The starting design was a nanobody that sat against a dipteran thioredoxin mainly through its CDR2 loop, next to the target's redox-active cysteines.

Target sequence: MVYQVKDKADLDGQLTKAAGKLVVLDFFATWCGPCKMISPKLVELSAQYPDSVVILKIDVDDCEDIAMEYNISSMPTFVFLKNGDKIQEFAGANATRLEDVIKANI

Starting nanobody: EVQLQASGGGLVQAGGSLRLSCAASRSLFNMTVAGWYRQAPGKQRELVASISRIGITYYPDSVKGRFAISRDNAENTVYLQMNSLKPEDTAVYYCNTQDKYGRQFWGQGTQVTVSS

Predicted starting complex, target first:
């Protein structure tokens, strides 16, 4: 599933619900063209692995506290979590890398 | 409602540097994004840098590693540091900001000319 996080409390709830799954945090902004262009790939990957992957979209302008917590400095940034632990992070709209990291950790 | 004043353009030799400034008439705290765009004669206006209220940036590949945007919310100013300038960077540069409703505010352009 792909879900847009409302605030920090919402993120914490979504992480709890996703226990045992790979969580992908997609830090995006509405003014970021590459963020929009990779969005269909996120939907596709979520649908391919519905029991193994949760994708949480985080608008850096609406959720500045979350973006600061994860030390986001550029757009887009993908953070990969499993059982609450960050296992990988990269910046840039690299669809191949996104898919490769997901497949390696499910 | 916000007025933007861009400055710092000029003539510079290839390989040189310029720093553009964009002063806002009121606080940028309520603006989500600020950015710089450029337009060369006969071309469409293109984004060259964006920065969020908390400092998250974006650059297209054409300027990545050469240009750096920064924002000083206390001074209500947005800067564009341009290094390793090329003749292809010659354009009128415009600063811009956007409020939470998507309304955009534009400064007057400042000419940057890079000679070979």

Residues are numbered sequentially along each chain, without an antibody numbering scheme. The binder's V33 in CDR1, together with S50, S52 and Y58 in CDR2, lay against the target's W31 and neighboring P34, with Y58 covering the proline. Binder I56 nestled among target V60, I72, S73, S74 and M75, while T57 formed backbone-to-backbone hydrogen bonds with S73 and M75. On the target's E64, binder R53 made a salt bridge and I54 rested alongside. All structures and binding effects here are model predictions, and experiments might show something different.

The first design carried I54T, replacing the CDR2 isoleucine that leaned on target E64. Computed binding went down sharply. The nanobody could no longer be placed on the target with confidence, so there were no new contacts to interpret. Threonine keeps the branch of isoleucine but is shorter and polar, which suggests that the lost hydrocarbon mattered. The starting design remained the current lead.

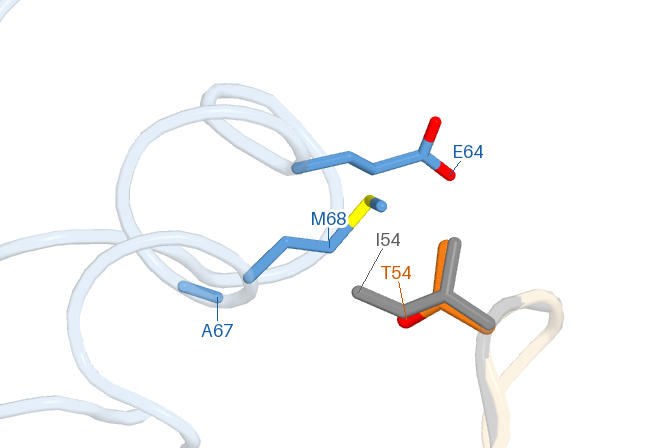
Binder mutation I54T near target E64, A67 and M68, with the old side chain in gray, the new one in orange and target residues in blue. In every panel, a dashed line is a polar contact in that particular model; the text goes by what most predictions agree on, which may be fewer bonds.

T32R/S50D changed a CDR1 threonine that grazed target D61 and a CDR2 serine that lay against W31. Predicted affinity increased, and this became the current lead. R32 made a hydrogen bond to target T30, while D50 kept the contact with W31. A long, positive side chain plausibly suits this acidic edge of the site, but the two mutations came together and neither can be credited alone.

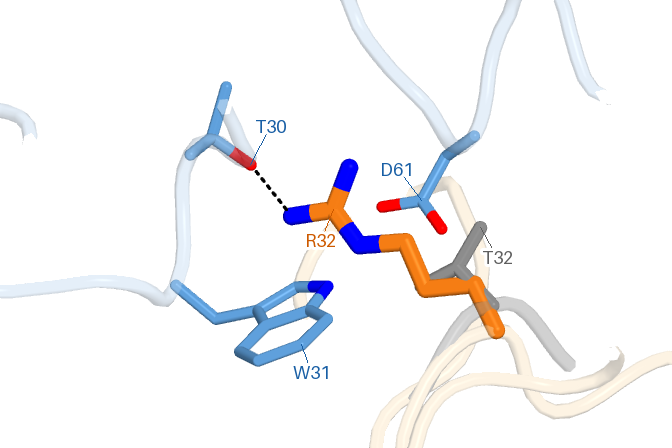
T32R, shown with target T30, W31 and D61.

Next came N30S, at a CDR1 asparagine with no consistent contact to the target. Computed binding was essentially unchanged, and the mutation was not kept. The serine also stayed clear of the target, so one small polar residue had simply replaced another outside the interface.

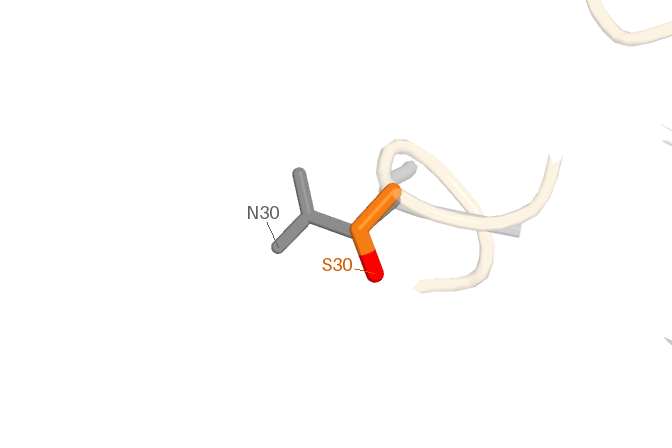
N30S, with no target residue near enough to draw.

S52T added a methyl group to the CDR2 serine that sat against target W31. Predicted affinity decreased steeply, and the model found no reliable arrangement for the complex. Serine may occupy a space too tight for a branched side chain, or help shape the loop, though neither idea could be checked without a trustworthy structure.

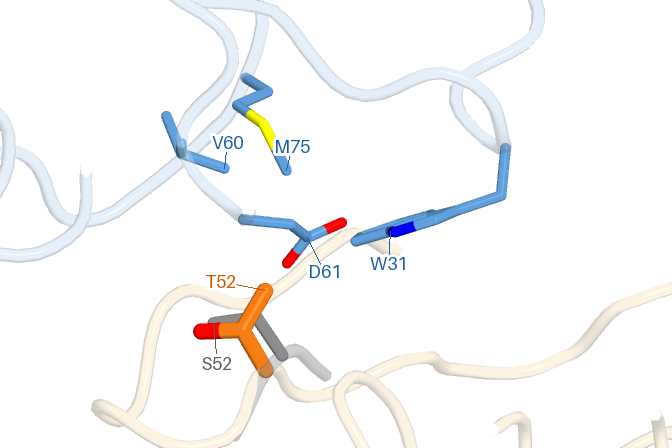
S52T among target W31, V60, D61 and M75.

D50G removed the side chain of the binder aspartate lying against target W31. Computed binding went up, making this the current lead. G50 only brushed the tryptophan, and binder Y58 now lay against it, while S52 lost its close contact there and T57 lost a hydrogen bond to the backbone of S73. Taking a charged group away from the indole ring may have spared the cost of stripping its water and let the neighbors settle differently.

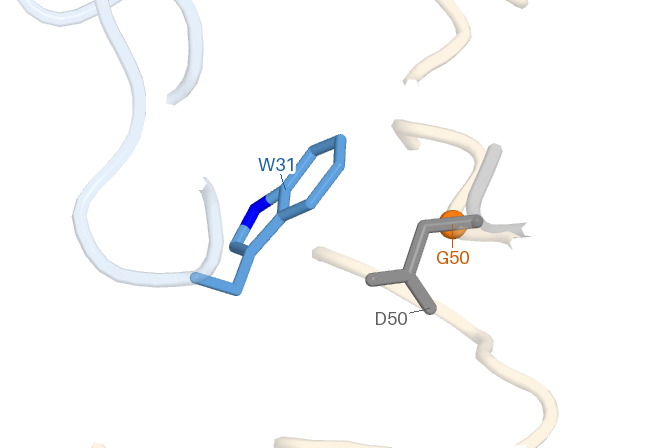
D50G beside target W31.

I54F put an aromatic ring in place of the isoleucine, which in the current lead touched both E64 and M68 of the target. The result was a large decrease in predicted affinity. Phenylalanine reached the same two residues, so the contacts alone did not explain it. A broad, flat ring may fit this helical surface less well than a compact branched chain.

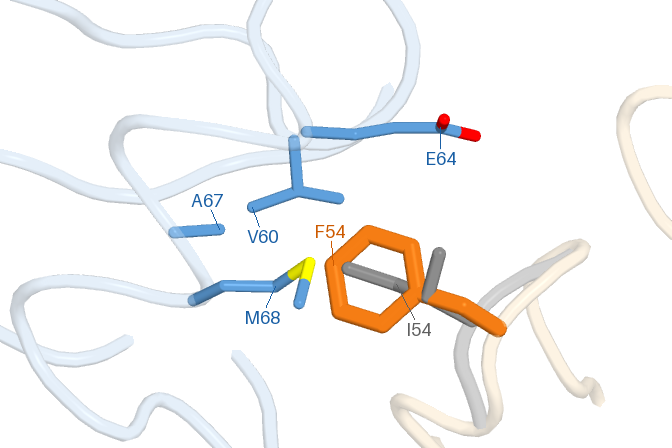
I54F with target V60, E64, A67 and M68.

With G50K, a long, positive side chain replaced the glycine that skimmed target W31. Computed binding fell a long way. The lysine did contact W31, but the backbone hydrogen bond between binder T57 and target M75 disappeared. Lysine can pair well with an aromatic ring, yet here its bulk probably pushed the loop out of its backbone pairing.

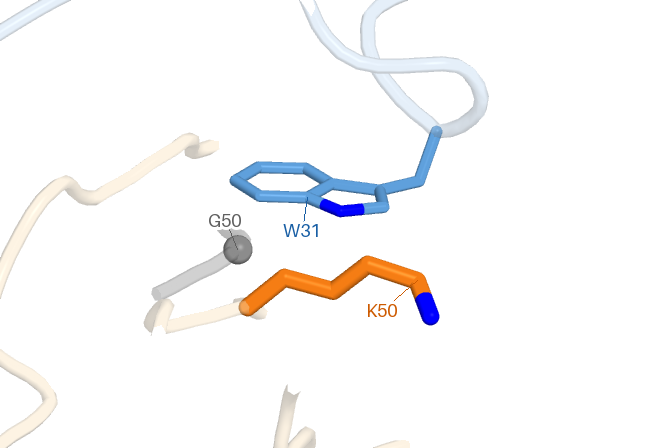
G50K next to target W31.

I54R/Y58F altered two CDR2 residues, the isoleucine against target E64 and M68 and the tyrosine covering W31, C32 and P34. Predicted affinity decreased. R54 formed a salt bridge with E64 but no longer touched M68, and F58 kept all of the tyrosine's partners. The new charge pair was evidently not enough, although the loss could not be apportioned between the two mutations.

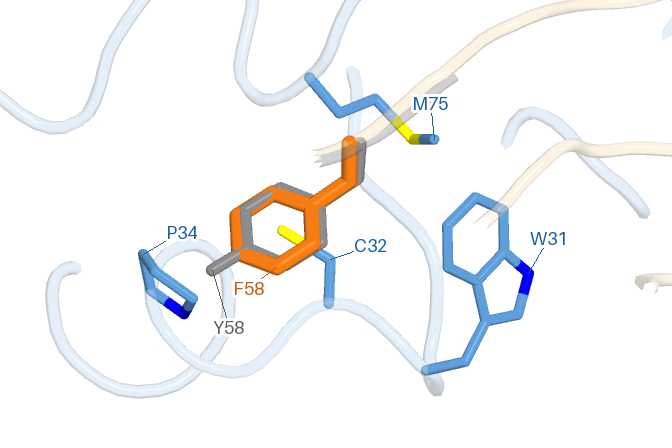
Y58F, from the I54R/Y58F design, with target W31, C32, P34 and M75.

I54M exchanged that same isoleucine, with its contacts to target E64 and M68, for an unbranched hydrophobic residue. Computed binding went down, though less than with phenylalanine. Methionine preserved both contacts. Its flexible chain may have been more costly to fix in place, or less able to support the loop's shape.

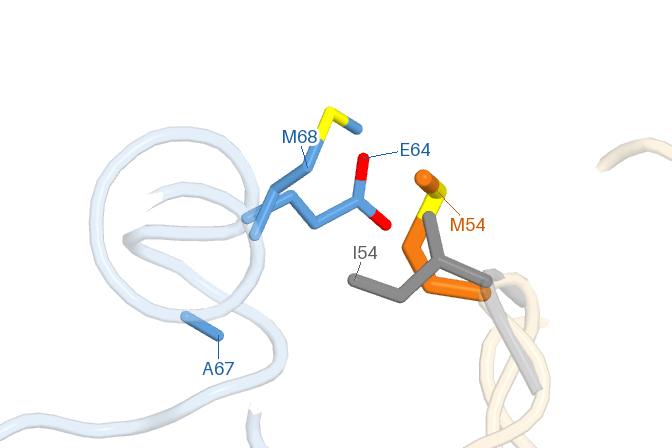
I54M alongside target E64, A67 and M68.

The following design, I51P/G55F, changed two CDR2 residues with only glancing contacts, I51 to target W31 and G55 to S73. Predicted affinity dropped heavily, and no dependable binding geometry emerged. Proline restricts the backbone and removes an amide hydrogen, while phenylalanine disfavors turn conformations open to glycine. Either mutation, or both, could have distorted the loop.

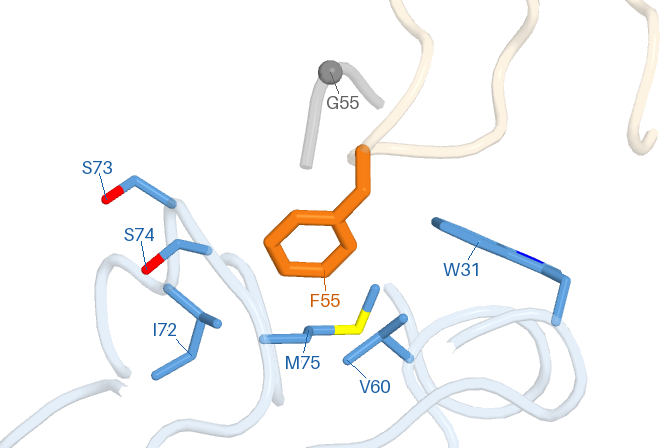
G55F, from the I51P/G55F design, with target W31, V60, I72, S73, S74 and M75.

S52E placed an acid where the binder's serine lightly touched target W31 and D61. Computed binding went down by a wide margin. The glutamate lay against W31, but its negative charge ended up near both D61 and E64. Repulsion probably contributed, and since neutral threonine had also fared badly here, size may have been part of the problem.

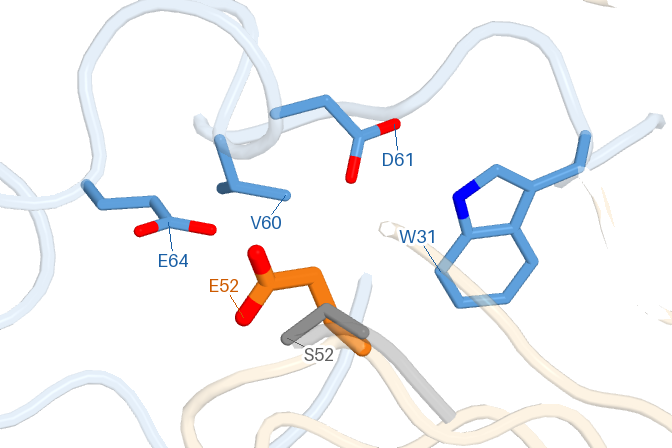
S52E with target W31, V60, D61 and E64.

In I54Y, tyrosine took the place of the isoleucine spanning target E64 and M68. Predicted affinity decreased greatly. Y54 retained only E64. Elsewhere, binder R32 gave up a salt bridge with target D62 that it had in the current lead and hydrogen-bonded to T30 instead. As with phenylalanine, a ring seemed poorly suited to this position.

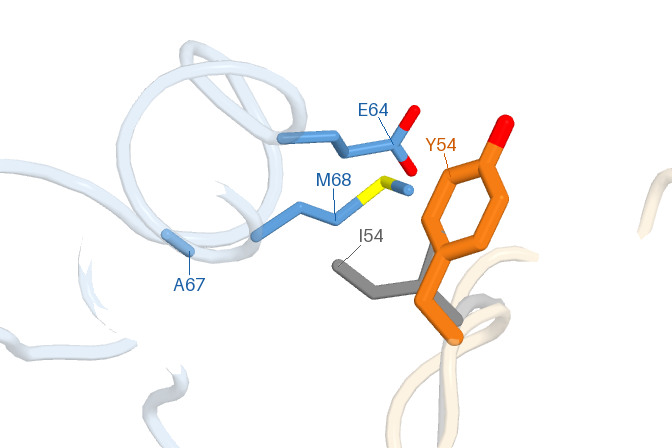
I54Y near target E64, A67 and M68.

Y58V shortened the CDR2 tyrosine that covered target W31, C32 and P34. Computed binding went up, and this design took over as the current lead. Valine kept those partners and added M75. Binder S52 returned to W31 and T57 regained its hydrogen bond to the backbone of S73, although R32 lost the salt bridge with D62. The smaller, branched side chain probably let the loop sit more snugly on this hydrophobic patch.

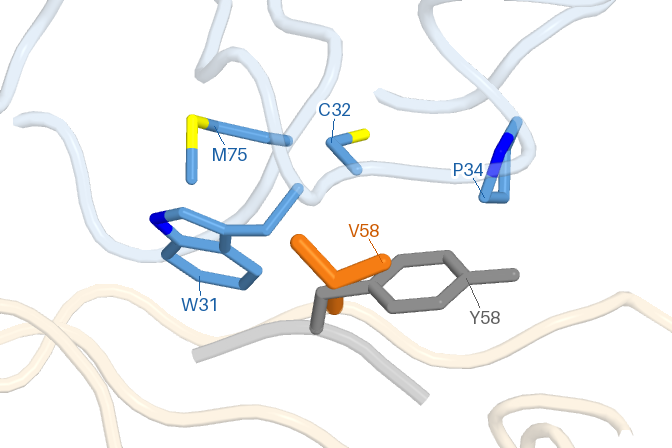
Y58V with target W31, C32, P34 and M75.

N30S was then tried on the new background, where the CDR1 asparagine still had no lasting contact with the target. Again predicted affinity held about level, and the current lead stood. Serine found no partner either, consistent with a position outside the binding surface.

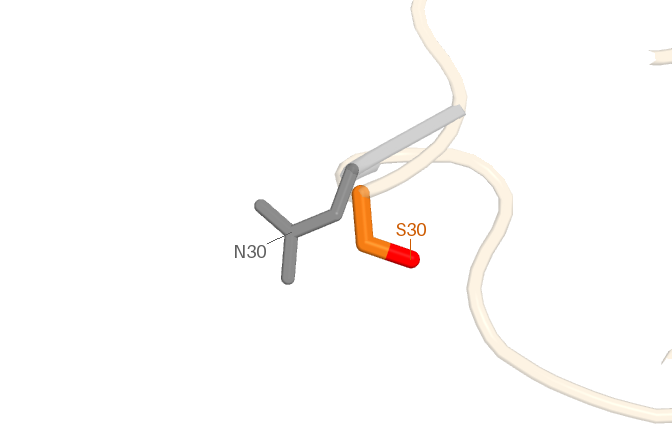
N30S on the background containing V58, with no target residue close enough to show.

Y59T replaced a CDR2 tyrosine that made only fleeting contact with target P34. There was no appreciable change in computed binding, and the mutation was left behind. Threonine made no regular contact, suggesting that the ring had contributed little at this margin of the interface.

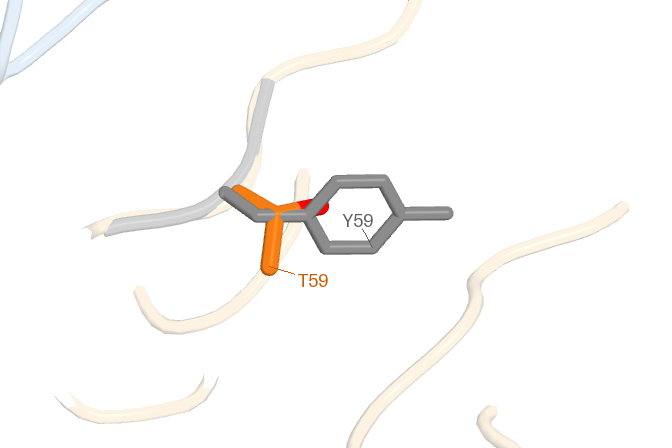
Y59T, with no target residue within drawing range.

I54K offered a positive charge in place of the isoleucine, whose steady partner in the current lead was target E64. Predicted affinity decreased. Lysine lay against E64 without forming a salt bridge. With binder R53 already paired to that glutamate, another cation may have had little to add in return for losing the compact hydrophobic side chain.

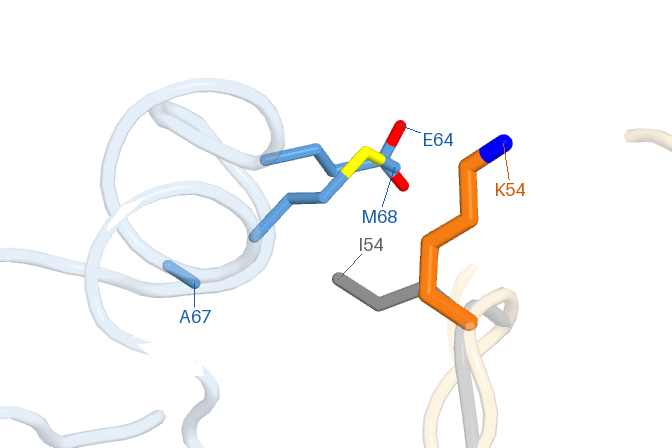
I54K beside target E64, A67 and M68.

G50S/T57S restored the original serine where glycine brushed target W31 and trimmed the threonine that hydrogen-bonded to S73 and M75. Computed binding stayed about the same, so the current lead was retained. S50 lay against W31, and S57 preserved the backbone pairing as well as the additional bond to S73. Both serines appeared to be tolerated, though opposing effects could have canceled.

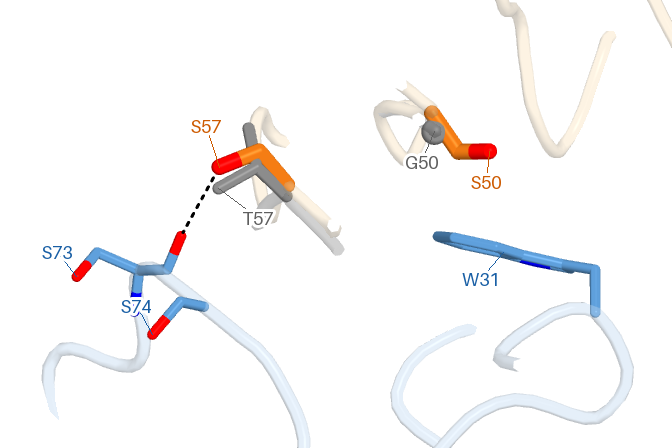
G50S/T57S with target W31, S73 and S74.

A34S added a hydroxyl to a CDR1 alanine that had no persistent contact with the target. Predicted affinity increased, and the mutation was carried into the current lead. Serine made no persistent contact either, so the interface did not explain the gain. An indirect effect on the support of the loops is possible.

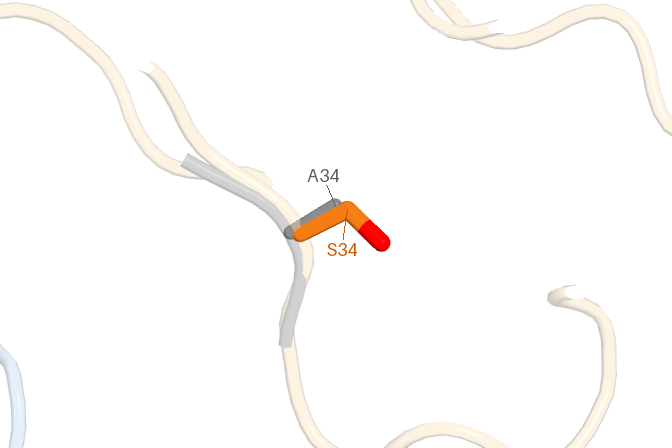
A34S, with no target residue near enough to appear.

That design was the best overall. It differed from the start by T32R/A34S/S50G/Y58V, its computed binding had gone up greatly, and its interface was predicted with confidence. In this structure, binder R32 rested against target D61.

Final nanobody: EVQLQASGGGLVQAGGSLRLSCAASRSLFNMRVSGWYRQAPGKQRELVAGISRIGITVYPDSVKGRFAISRDNAENTVYLQMNSLKPEDTAVYYCNTQDKYGRQFWGQGTQVTVSS

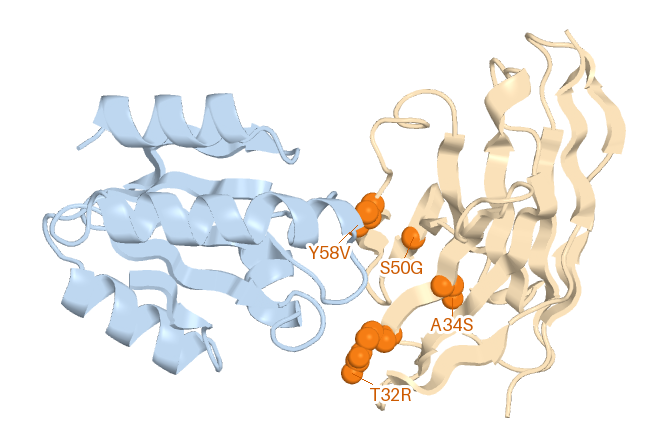
The whole final complex, with the target in pale blue, the binder in pale orange and side chains that differ from the start as orange spheres.

For this target, the predictions favor a CDR2 that pairs its backbone at position 57 with target S73 and M75 and seats a hydrophobic side chain, here I56, between V60 and the stretch from I72 to M75. Position 56 was never varied, nor were V33 on target W31 and R53 on E64, so their importance is inferred from contacts alone. At binder position 54, isoleucine was preferred to every replacement tried, and at 58, compact valine was preferred to tyrosine on the patch formed by W31, C32, P34 and M75.

Around target W31, the predictions favor small, uncharged residues: glycine or possibly serine at binder position 50, and serine at 52. Arginine at 32 fits the acidic rim, although it was never tested alone, and serine at 34 is favored for reasons the contacts do not reveal. The models argue against charged residues at 50, branching or negative charge at 52, and rings, cations, methionine or threonine at 54. They also argue against combining proline at 51 with a bulky residue at 55, and against mutations that disturb the backbone pairing with M75.